An arginine, set in a short helix between a leucine and a phenylalanine, is the most distinctive residue of this site on the DNA ligase D 3'-phosphoesterase domain-containing protein from Planctomycetota. The binder was a nanobody of 115 residues, numbered sequentially along its chain. All structures and binding changes here were computed, and none was measured.

Target sequence: MNGNRFVVQEHTTPEGIHWDLMLERDGVLLTFRLEDEPAQSLGHTVRAVKIFDHPLRFLTYEGPVQKGTGNVRIADRGAYECRSQSEDLLALALDGIVLRGDFTLTRIEGDEWRFSAQNAHERG

Starting nanobody: QVQLQESGGGLVQPGGSLRLSCAASGSDIDDFFFGWYRQPPGKQREWVATIDFEDVKMYADSVKGRFAISRDNAKNTVYLQMNDLKPEDTAVYYCNAFTDESESWGQGTQVTVSS

Predicted starting complex, target first:
Amino acid sequence: MNGNRFVVQEHTTPEGIHWDLMLERDGVLLTFRLEDEPAQSLGHTVRAVKIFDHPLRFLTYEGPVQKGTGNVRIADRGAYECRSQSEDLLALALDGIVLRGDFTLTRIEGDEWRFSAQNAHERG
Amino acid sequence: QVQLQESGGGLVQPGGSLRLSCAASGSDIDDFFFGWYRQPPGKQREWVATIDFEDVKMYADSVKGRFAISRDNAKNTVYLQMNDLKPEDTAVYYCNAFTDESESWGQGTQVTVSS
Repeated sequence: MNGNRFVVQEHTTPEGIHWDLMLERDGVLLTFRLEDEPAQSLGHTVRAVKIFDHPLRFLTYEGPVQKGTGNVRIADRGAYECRSQSEDLLALALDGIVLRGDFTLTRIEGDEWRFSAQNAHERG
Repeated sequence: QVQLQESGGGLVQPGGSLRLSCAASGSDIDDFFFGWYRQPPGKQREWVATIDFEDVKMYADSVKGRFAISRDNAKNTVYLQMNDLKPEDTAVYYCNAFTDESESWGQGTQVTVSS
């Protein structure tokens, strides 16, 4: 696998916690902000918002952000393979600690996407 | 809001050097990540280098050993020193400032490497 890493960054702020799924591609991290914690995608469709690309530093960075009012840590990491892609779909094989197996990111409208495992209910 | 202004682009011969500057205004830059990106003619924008607020630096493979990113907090400025320039380095170079919740871009500065 040539340069295809992913992370899920957990971002804690005074207002709450959110999670960003970050996929290494072409020297940046393609980033989807998940509405729920990543483990929920194993059994349910999770809403995601596509946001601006993140610097590769986030593959390893943990610590303070927002002048110390927030904090990031890595909640999952691993390799991924993009099995197919289009403007509105990414079919992914993720090999993380939490996110493992076949997943899809599907665009619904604008920057609104859905993220889910393909076979999560079969294991349940 | 942070505003970014690039400068230092121009025409240079192969093997030459240029130093790009990115002046930031409107906010202090203590907690910003900075990046340099470039857009070659007829191609998509590509990442060149990143520096974080702890001075950790990263480079695209195509520029490692030739380019150096740095920052001068006293001047609110980020630099890209470009050495041993090649025709394939010809592009509009953009400065990018990034936090975990926002990003800003400069207007770009043209670099042309031609004999």

At the start, the nanobody's CDR2 lay against the target's Arg57, CDR1 reached Lys67, and CDR3 ran from the target's Phe52 towards its His11. Each trial was made on the parent sequence, the best design up to then, and compared with it. Swaps were carried forward only when predicted binding improved.

## Trial 1: position 98

The first swap was phenylalanine 98 to lysine, in CDR3, where the ring had rested against the target's Phe52, His54, Pro55 and Phe58. Predicted binding was about the same. The lysine touched the target's Phe52 and Asp53 instead, suggesting that an aromatic ring was dispensable here.

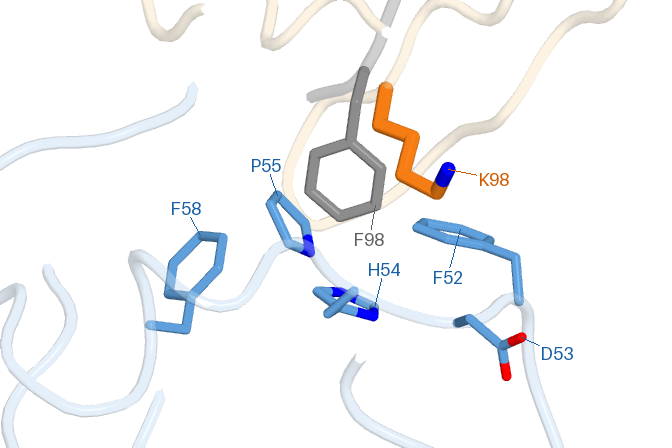
Phenylalanine 98 (gray, old) to lysine (orange, new), with the target's Phe52, Asp53, His54, Pro55 and Phe58 in blue. Dashes in these pictures mark polar contacts in a single prediction; a bond that most other predictions lack is treated as absent in the text.

## Trial 2: position 103

Glutamate 103 to aspartate shortened a CDR3 side chain that leaned on the target's Phe52. This made little difference to predicted binding. The aspartate kept both the charge and the contact, so the extra length apparently added little.

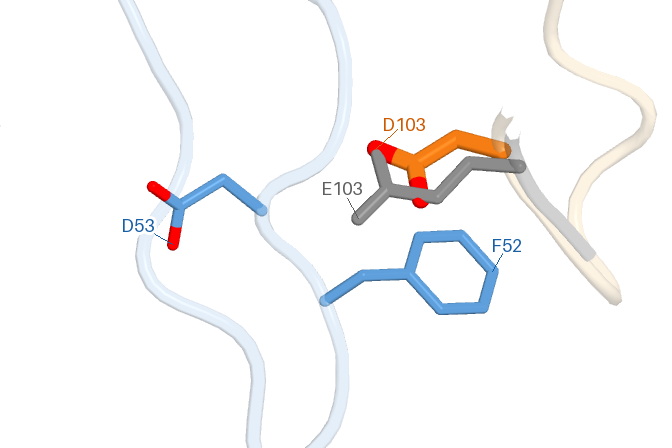
Glutamate 103 to aspartate, beside the target's Phe52 and Asp53.

## Trial 3: position 52

In CDR2, aspartate 52 to asparagine altered a residue that formed a salt bridge with the target's Arg57. Predicted binding was weaker, and the variant could not be placed reliably on the target. Asparagine has nearly the shape of aspartate but is neutral, so the lost charge was the likely cause.

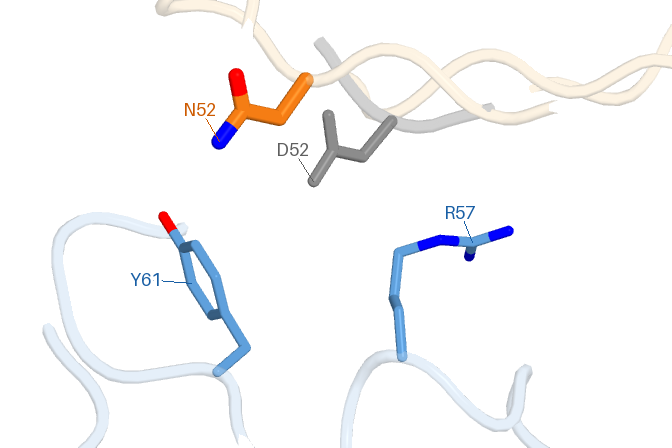
Aspartate 52 to asparagine, with the target's Arg57 and Tyr61.

## Trial 4: position 53

Phenylalanine 53 to tryptophan enlarged a CDR2 ring that lay against the target's Tyr61. Predicted binding held level. The tryptophan kept Tyr61 and also reached the target's Val65, so there seemed to be room for a larger ring but no reward for it.

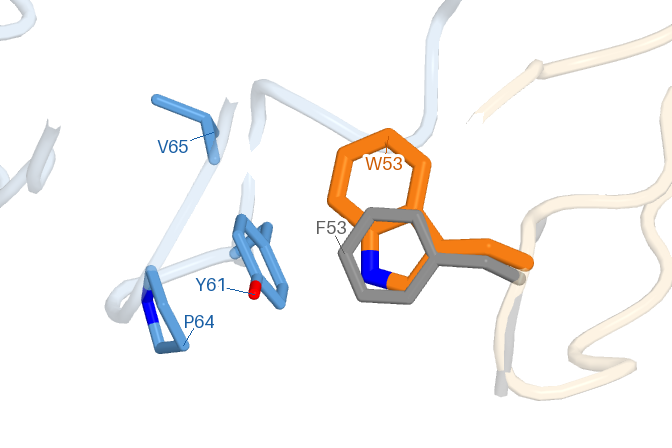
Phenylalanine 53 to tryptophan, near the target's Tyr61, Pro64 and Val65.

## Trial 5: positions 101 and 102

Two CDR3 swaps came together, glutamate 101 to aspartate and serine 102 to tyrosine. The glutamate had touched and hydrogen-bonded to the target's His11 and paired with its Arg33, while the serine only grazed its Phe52. Together they left predicted binding essentially unchanged.

Asp101 kept the salt bridge and traded His11 for a hydrogen bond to the target's Gln66, and Tyr102 remained peripheral. The backbone of the binder's Asp100 gained a hydrogen bond to the target's His54. These gains and losses may have cancelled.

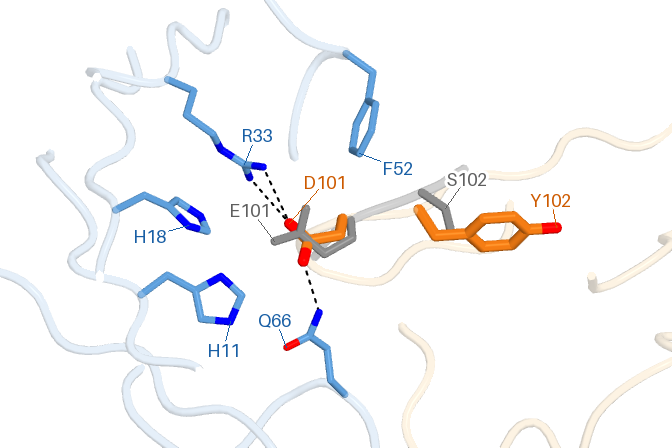
Glutamate 101 to aspartate and serine 102 to tyrosine, with the target's His11, His18, Arg33, Phe52 and Gln66.

## Trial 6: position 33

Phenylalanine 33 to threonine replaced a CDR1 ring that sat against the target's Pro55, Arg57 and Phe58. The prediction was for weaker binding, with no dependable placement of the nanobody. A small, polar side chain probably could not cover this stretch of the target as the ring had.

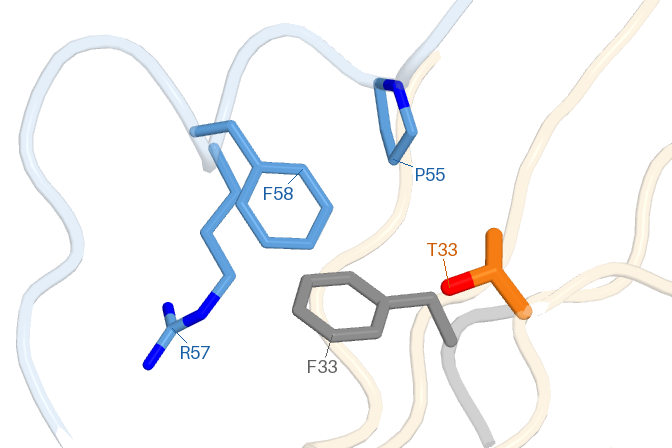
Phenylalanine 33 to threonine, facing the target's Pro55, Arg57 and Phe58.

## Trial 7: position 102

Serine 102 to methionine lengthened the residue that grazed the target's Phe52. No real change in predicted binding followed. The methionine made equally slight contact, as might be expected at the rim of an interface.

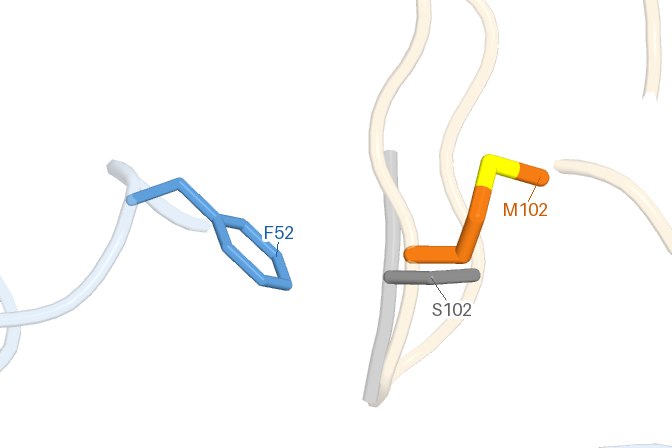
Serine 102 to methionine, beside the target's Phe52.

## Trial 8: position 102

Serine 102 to tyrosine was next made alone, at the same glancing contact with the target's Phe52. Predicted binding again stayed where it was. The ring found no more of the target than serine had. The binder's Glu101 exchanged its salt bridge with the target's Arg33 for a hydrogen bond to Gln66, apparently an even trade.

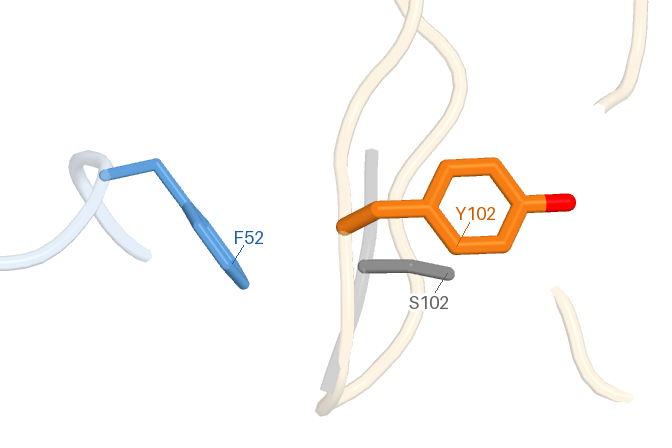
Serine 102 to tyrosine, beside the target's Phe52.

## Trial 9: positions 98 and 99

Phenylalanine 98 to methionine was paired with threonine 99 to aspartate. The ring had touched the target's Phe52, His54, Pro55 and Phe58, while the threonine only brushed Phe52. Predicted binding was stronger, and this variant became the parent sequence.

Met98 kept those contacts except Phe58, and Asp99 still only brushed Phe52. A flexible methionine may have fitted more comfortably, but the contacts did not explain the gain, and this trial could not separate the swaps.

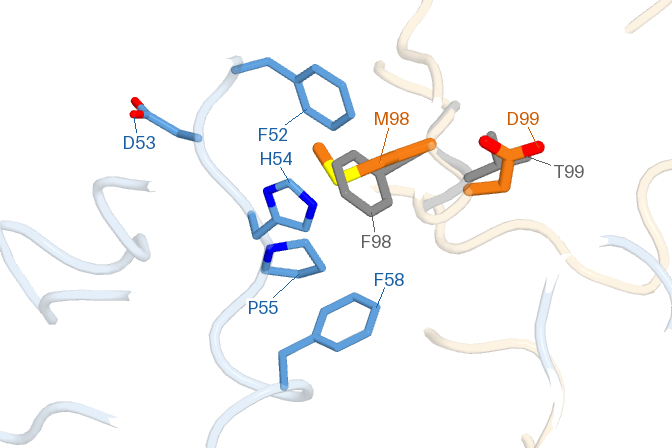
Phenylalanine 98 to methionine and threonine 99 to aspartate, with the target's Phe52, Asp53, His54, Pro55 and Phe58.

## Trial 10: position 54

Glutamate 54 to aspartate shortened another CDR2 acid, which in this parent sequence also paired with the target's Arg57. Predicted binding hardly moved. The aspartate made no lasting contact with the target, while the binder's Tyr37 came to touch the target's Val28. This salt bridge seemed more expendable than that of the binder's Asp52.

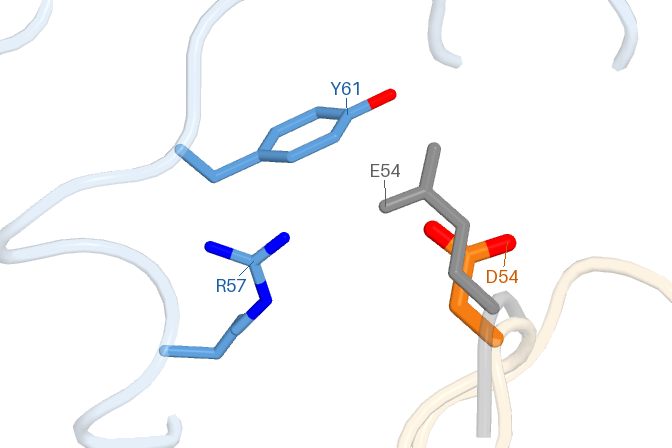
Glutamate 54 to aspartate, with the target's Arg57 and Tyr61.

## Trial 11: position 52

Aspartate 52 to tyrosine put a ring in place of the acid paired with the target's Arg57. Predicted binding was far weaker, and no trustworthy arrangement of the complex emerged. Like asparagine, tyrosine removed the charge, and its bulk probably added crowding.

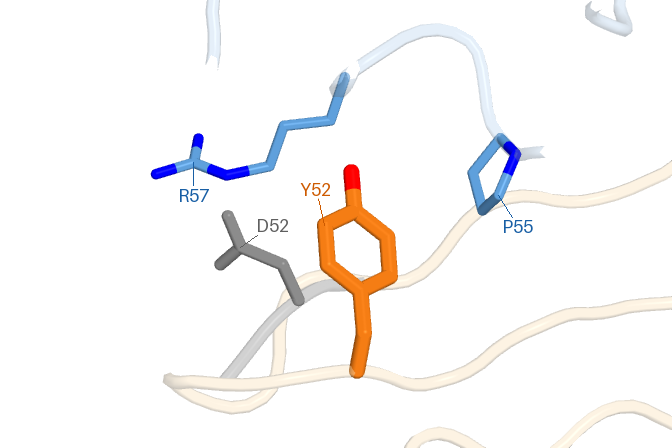
Aspartate 52 to tyrosine, near the target's Pro55 and Arg57.

## Trial 12: positions 54 and 98

Glutamate 54 to aspartate was combined with methionine 98 to phenylalanine. The glutamate had paired with the target's Arg57, and the methionine lay against its Phe52, His54 and Pro55. The combination weakened predicted binding.

Asp54 again lost touch with the target, while Phe98 regained the target's Phe58. The binder's Asp100 gained a hydrogen bond to the target's His54 and lost a backbone one to its Arg33. Since the swap at 54 had been neutral alone, the result pointed to methionine suiting position 98 better in this sequence, even though the ring touched more.

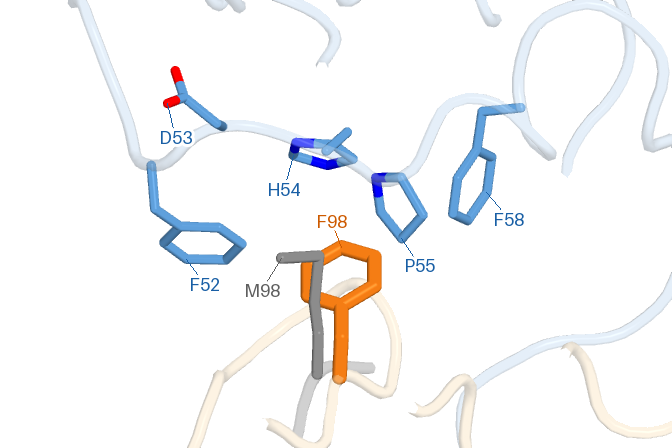
Methionine 98 to phenylalanine, with the target's Phe52, Asp53, His54, Pro55 and Phe58.

## Trial 13: position 101

Glutamate 101 to glutamine neutralized a residue that touched the target's Gln66, hydrogen-bonded to its His11 and paired with its Arg33. Predicted binding was much as before. The glutamine only skimmed the target's Phe52 and Gln66, so those polar bonds may have been worth little more than bonds to water.

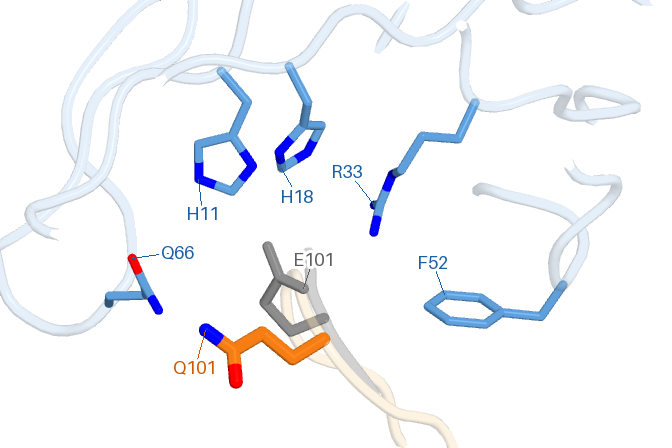
Glutamate 101 to glutamine, with the target's His11, His18, Arg33, Phe52 and Gln66.

## Trial 14: position 102

Serine 102 to leucine placed a branched, nonpolar side chain at the light contact with the target's Phe52. Stronger binding was predicted, and the leucine was carried forward.

Leu102 itself still only grazed Phe52. Elsewhere, the binder's Asp31 gained a salt bridge with the target's Lys67, its Met98 reached the target's Phe58, and its Asp100 hydrogen-bonded to the target's His54. The effect was probably indirect, perhaps through the shape of CDR3. Greasiness alone was a poor explanation, since methionine and tyrosine had been neutral, albeit on an earlier parent sequence.

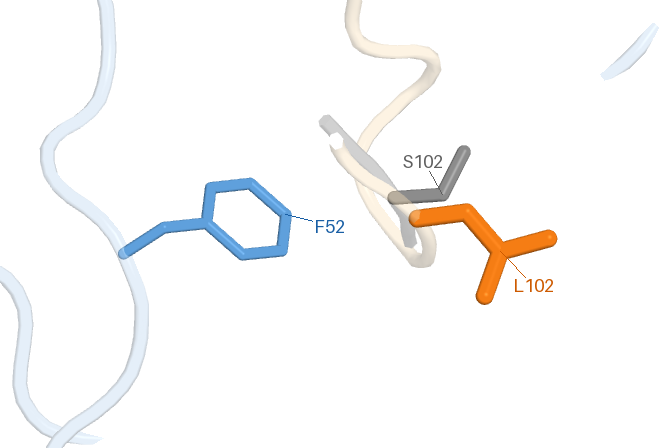
Serine 102 to leucine, beside the target's Phe52.

## Trial 15: position 33

Phenylalanine 33 to serine removed a ring that by now touched the target's Tyr61 as well as Pro55, Arg57 and Phe58. Predicted binding became far weaker, and the nanobody's position was uncertain. Serine, smaller even than threonine, presumably left a gap against the target's helix.

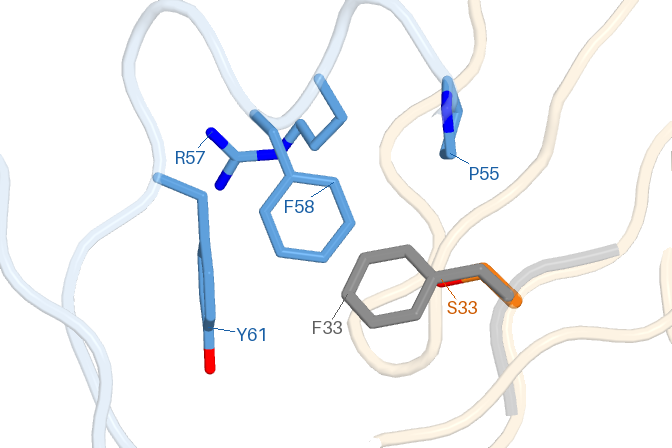
Phenylalanine 33 to serine, laid onto the earlier design's pose, with the target's Pro55, Arg57, Phe58 and Tyr61.

## Trial 16: positions 33 and 101

Phenylalanine 33 to valine came with glutamate 101 to glutamine. The ring had covered the target's Pro55, Arg57, Phe58 and Tyr61, and the glutamate had touched its His11 and Gln66 and paired with Arg33. Predicted binding came out weaker.

Val33 reached only the target's Pro55 and Phe58, and Gln101 made just glancing contacts. The binder's Asp100 left the target's His54 for Arg33 and Gln66, and Met98 lost the target's Phe58. Valine was the likelier cause, since the glutamine had been neutral on an earlier parent sequence and both other small residues at 33 had weakened predicted binding.

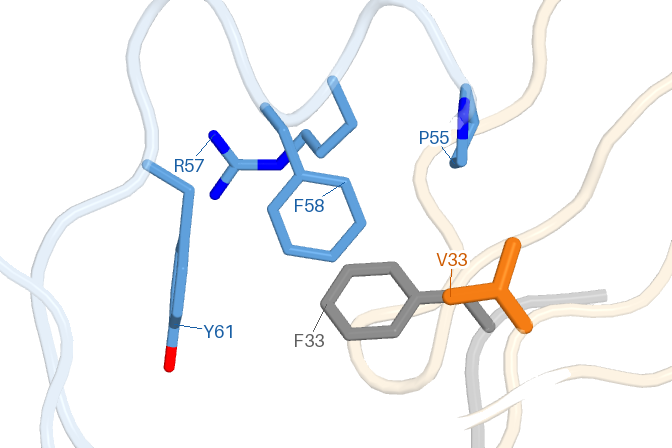
Phenylalanine 33 to valine, facing the target's Pro55, Arg57, Phe58 and Tyr61.

## Trial 17: position 58

Methionine 58 to phenylalanine changed a CDR2 residue lying along the target's Leu56 and Arg57. The result was far weaker predicted binding. The ring kept both contacts, but the binder's Trp47 and Thr50 lost the target's Leu56 and Pro55, respectively, and its Asp31 lost the salt bridge with Lys67. A rigid ring may have wedged the surfaces apart where methionine could bend.

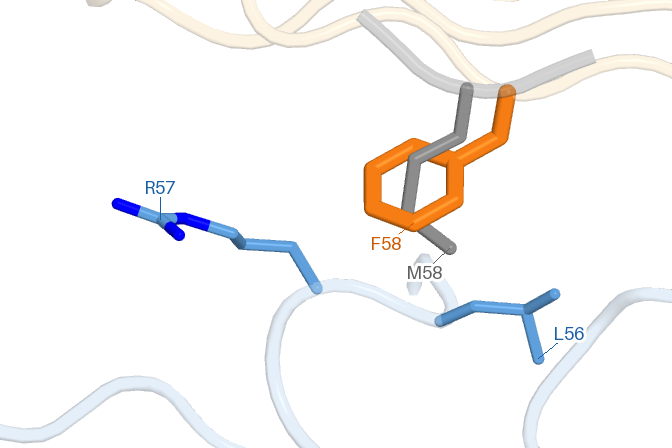
Methionine 58 to phenylalanine, against the target's Leu56 and Arg57.

## Trial 18: positions 53 and 103

Phenylalanine 53 to tryptophan was joined by glutamate 103 to methionine. The old residues had touched the target's Tyr61 and Phe52, respectively. With both swaps, predicted binding was far weaker.

Trp53 again added the target's Val65 and Met103 stayed on its Phe52, but the binder's Met98 and Asp100 lost their contacts with the target's Phe58 and His54, respectively. Tryptophan had been neutral on the starting sequence, as had aspartate at 103, so losing the acid may have unsettled CDR3. The methionine was never tested alone, however.

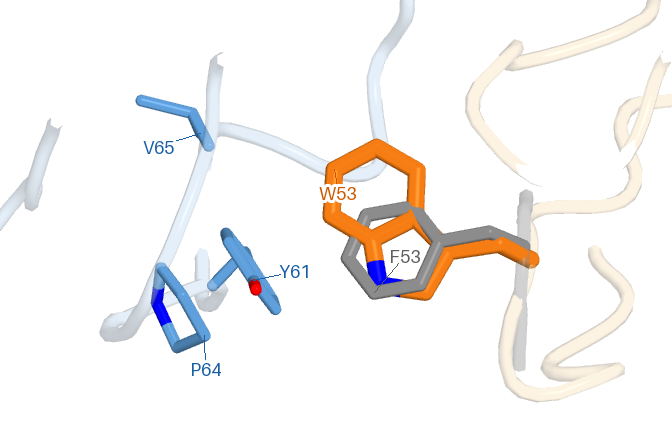
Phenylalanine 53 to tryptophan, near the target's Tyr61, Pro64 and Val65.

## Trial 19: position 100

Aspartate 100 to tyrosine replaced a CDR3 acid that hydrogen-bonded to the target's His11 and His54 and, through its backbone, to Arg33. It also sat close to the like charge of the target's Asp20. Predicted binding was far stronger, and the swap was kept.

The ring nestled among the target's His11, Met22, His54, Phe58, Val65 and Val72. Tyr100 also hydrogen-bonded to Asp20 and, through its backbone, to His54, while the binder's Asp99 gained a backbone-to-backbone bond with the target's Gln66. Tyrosine probably filled a largely nonpolar pocket while turning a repulsion into a hydrogen bond. That evidently outweighed losing the binder's Asp31 salt bridge and the contacts of its Phe33 and Trp47 with the target's Pro55 and Val28, respectively.

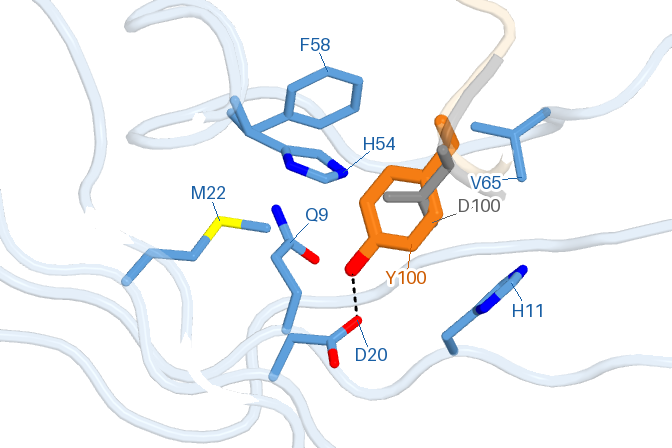
Aspartate 100 to tyrosine, among the target's Gln9, His11, Asp20, Met22, His54, Phe58 and Val65.

## The final design

The best design overall carried Met98, Asp99, Tyr100 and Leu102, all in CDR3. Its predicted binding was far stronger than that of the starting nanobody, and its interface was modelled with confidence.

Final nanobody: QVQLQESGGGLVQPGGSLRLSCAASGSDIDDFFFGWYRQPPGKQREWVATIDFEDVKMYADSVKGRFAISRDNAKNTVYLQMNDLKPEDTAVYYCNAMDYELESWGQGTQVTVSS

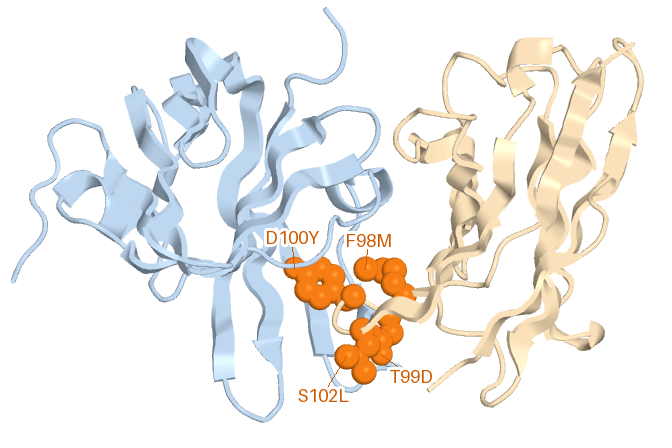
The whole final complex, with the target pale blue, the binder pale orange and the side chains that differ from the start as orange spheres.

## What this target wants

The predictions favored a binder that gripped the helix around the target's Arg57 and filled the pocket by its Asp20. The grip called for a small acid at binder position 52, a large ring at 33 and a flexible methionine at 58. The pocket favored tyrosine at 100, offering both nonpolar surface and a hydrogen bond donor. Methionine at 98, introduced with aspartate at 99, and leucine at 102 also helped, for less evident reasons. Binder positions 54 and 101 tolerated conservative swaps, even at the cost of a salt bridge.

The predictions argued against neutralizing position 52, shrinking 33, putting phenylalanine at 58, or combining tryptophan at 53 with methionine at 103. They also suggested keeping an acid at 100 out of the pocket, where it would face the target's Asp20.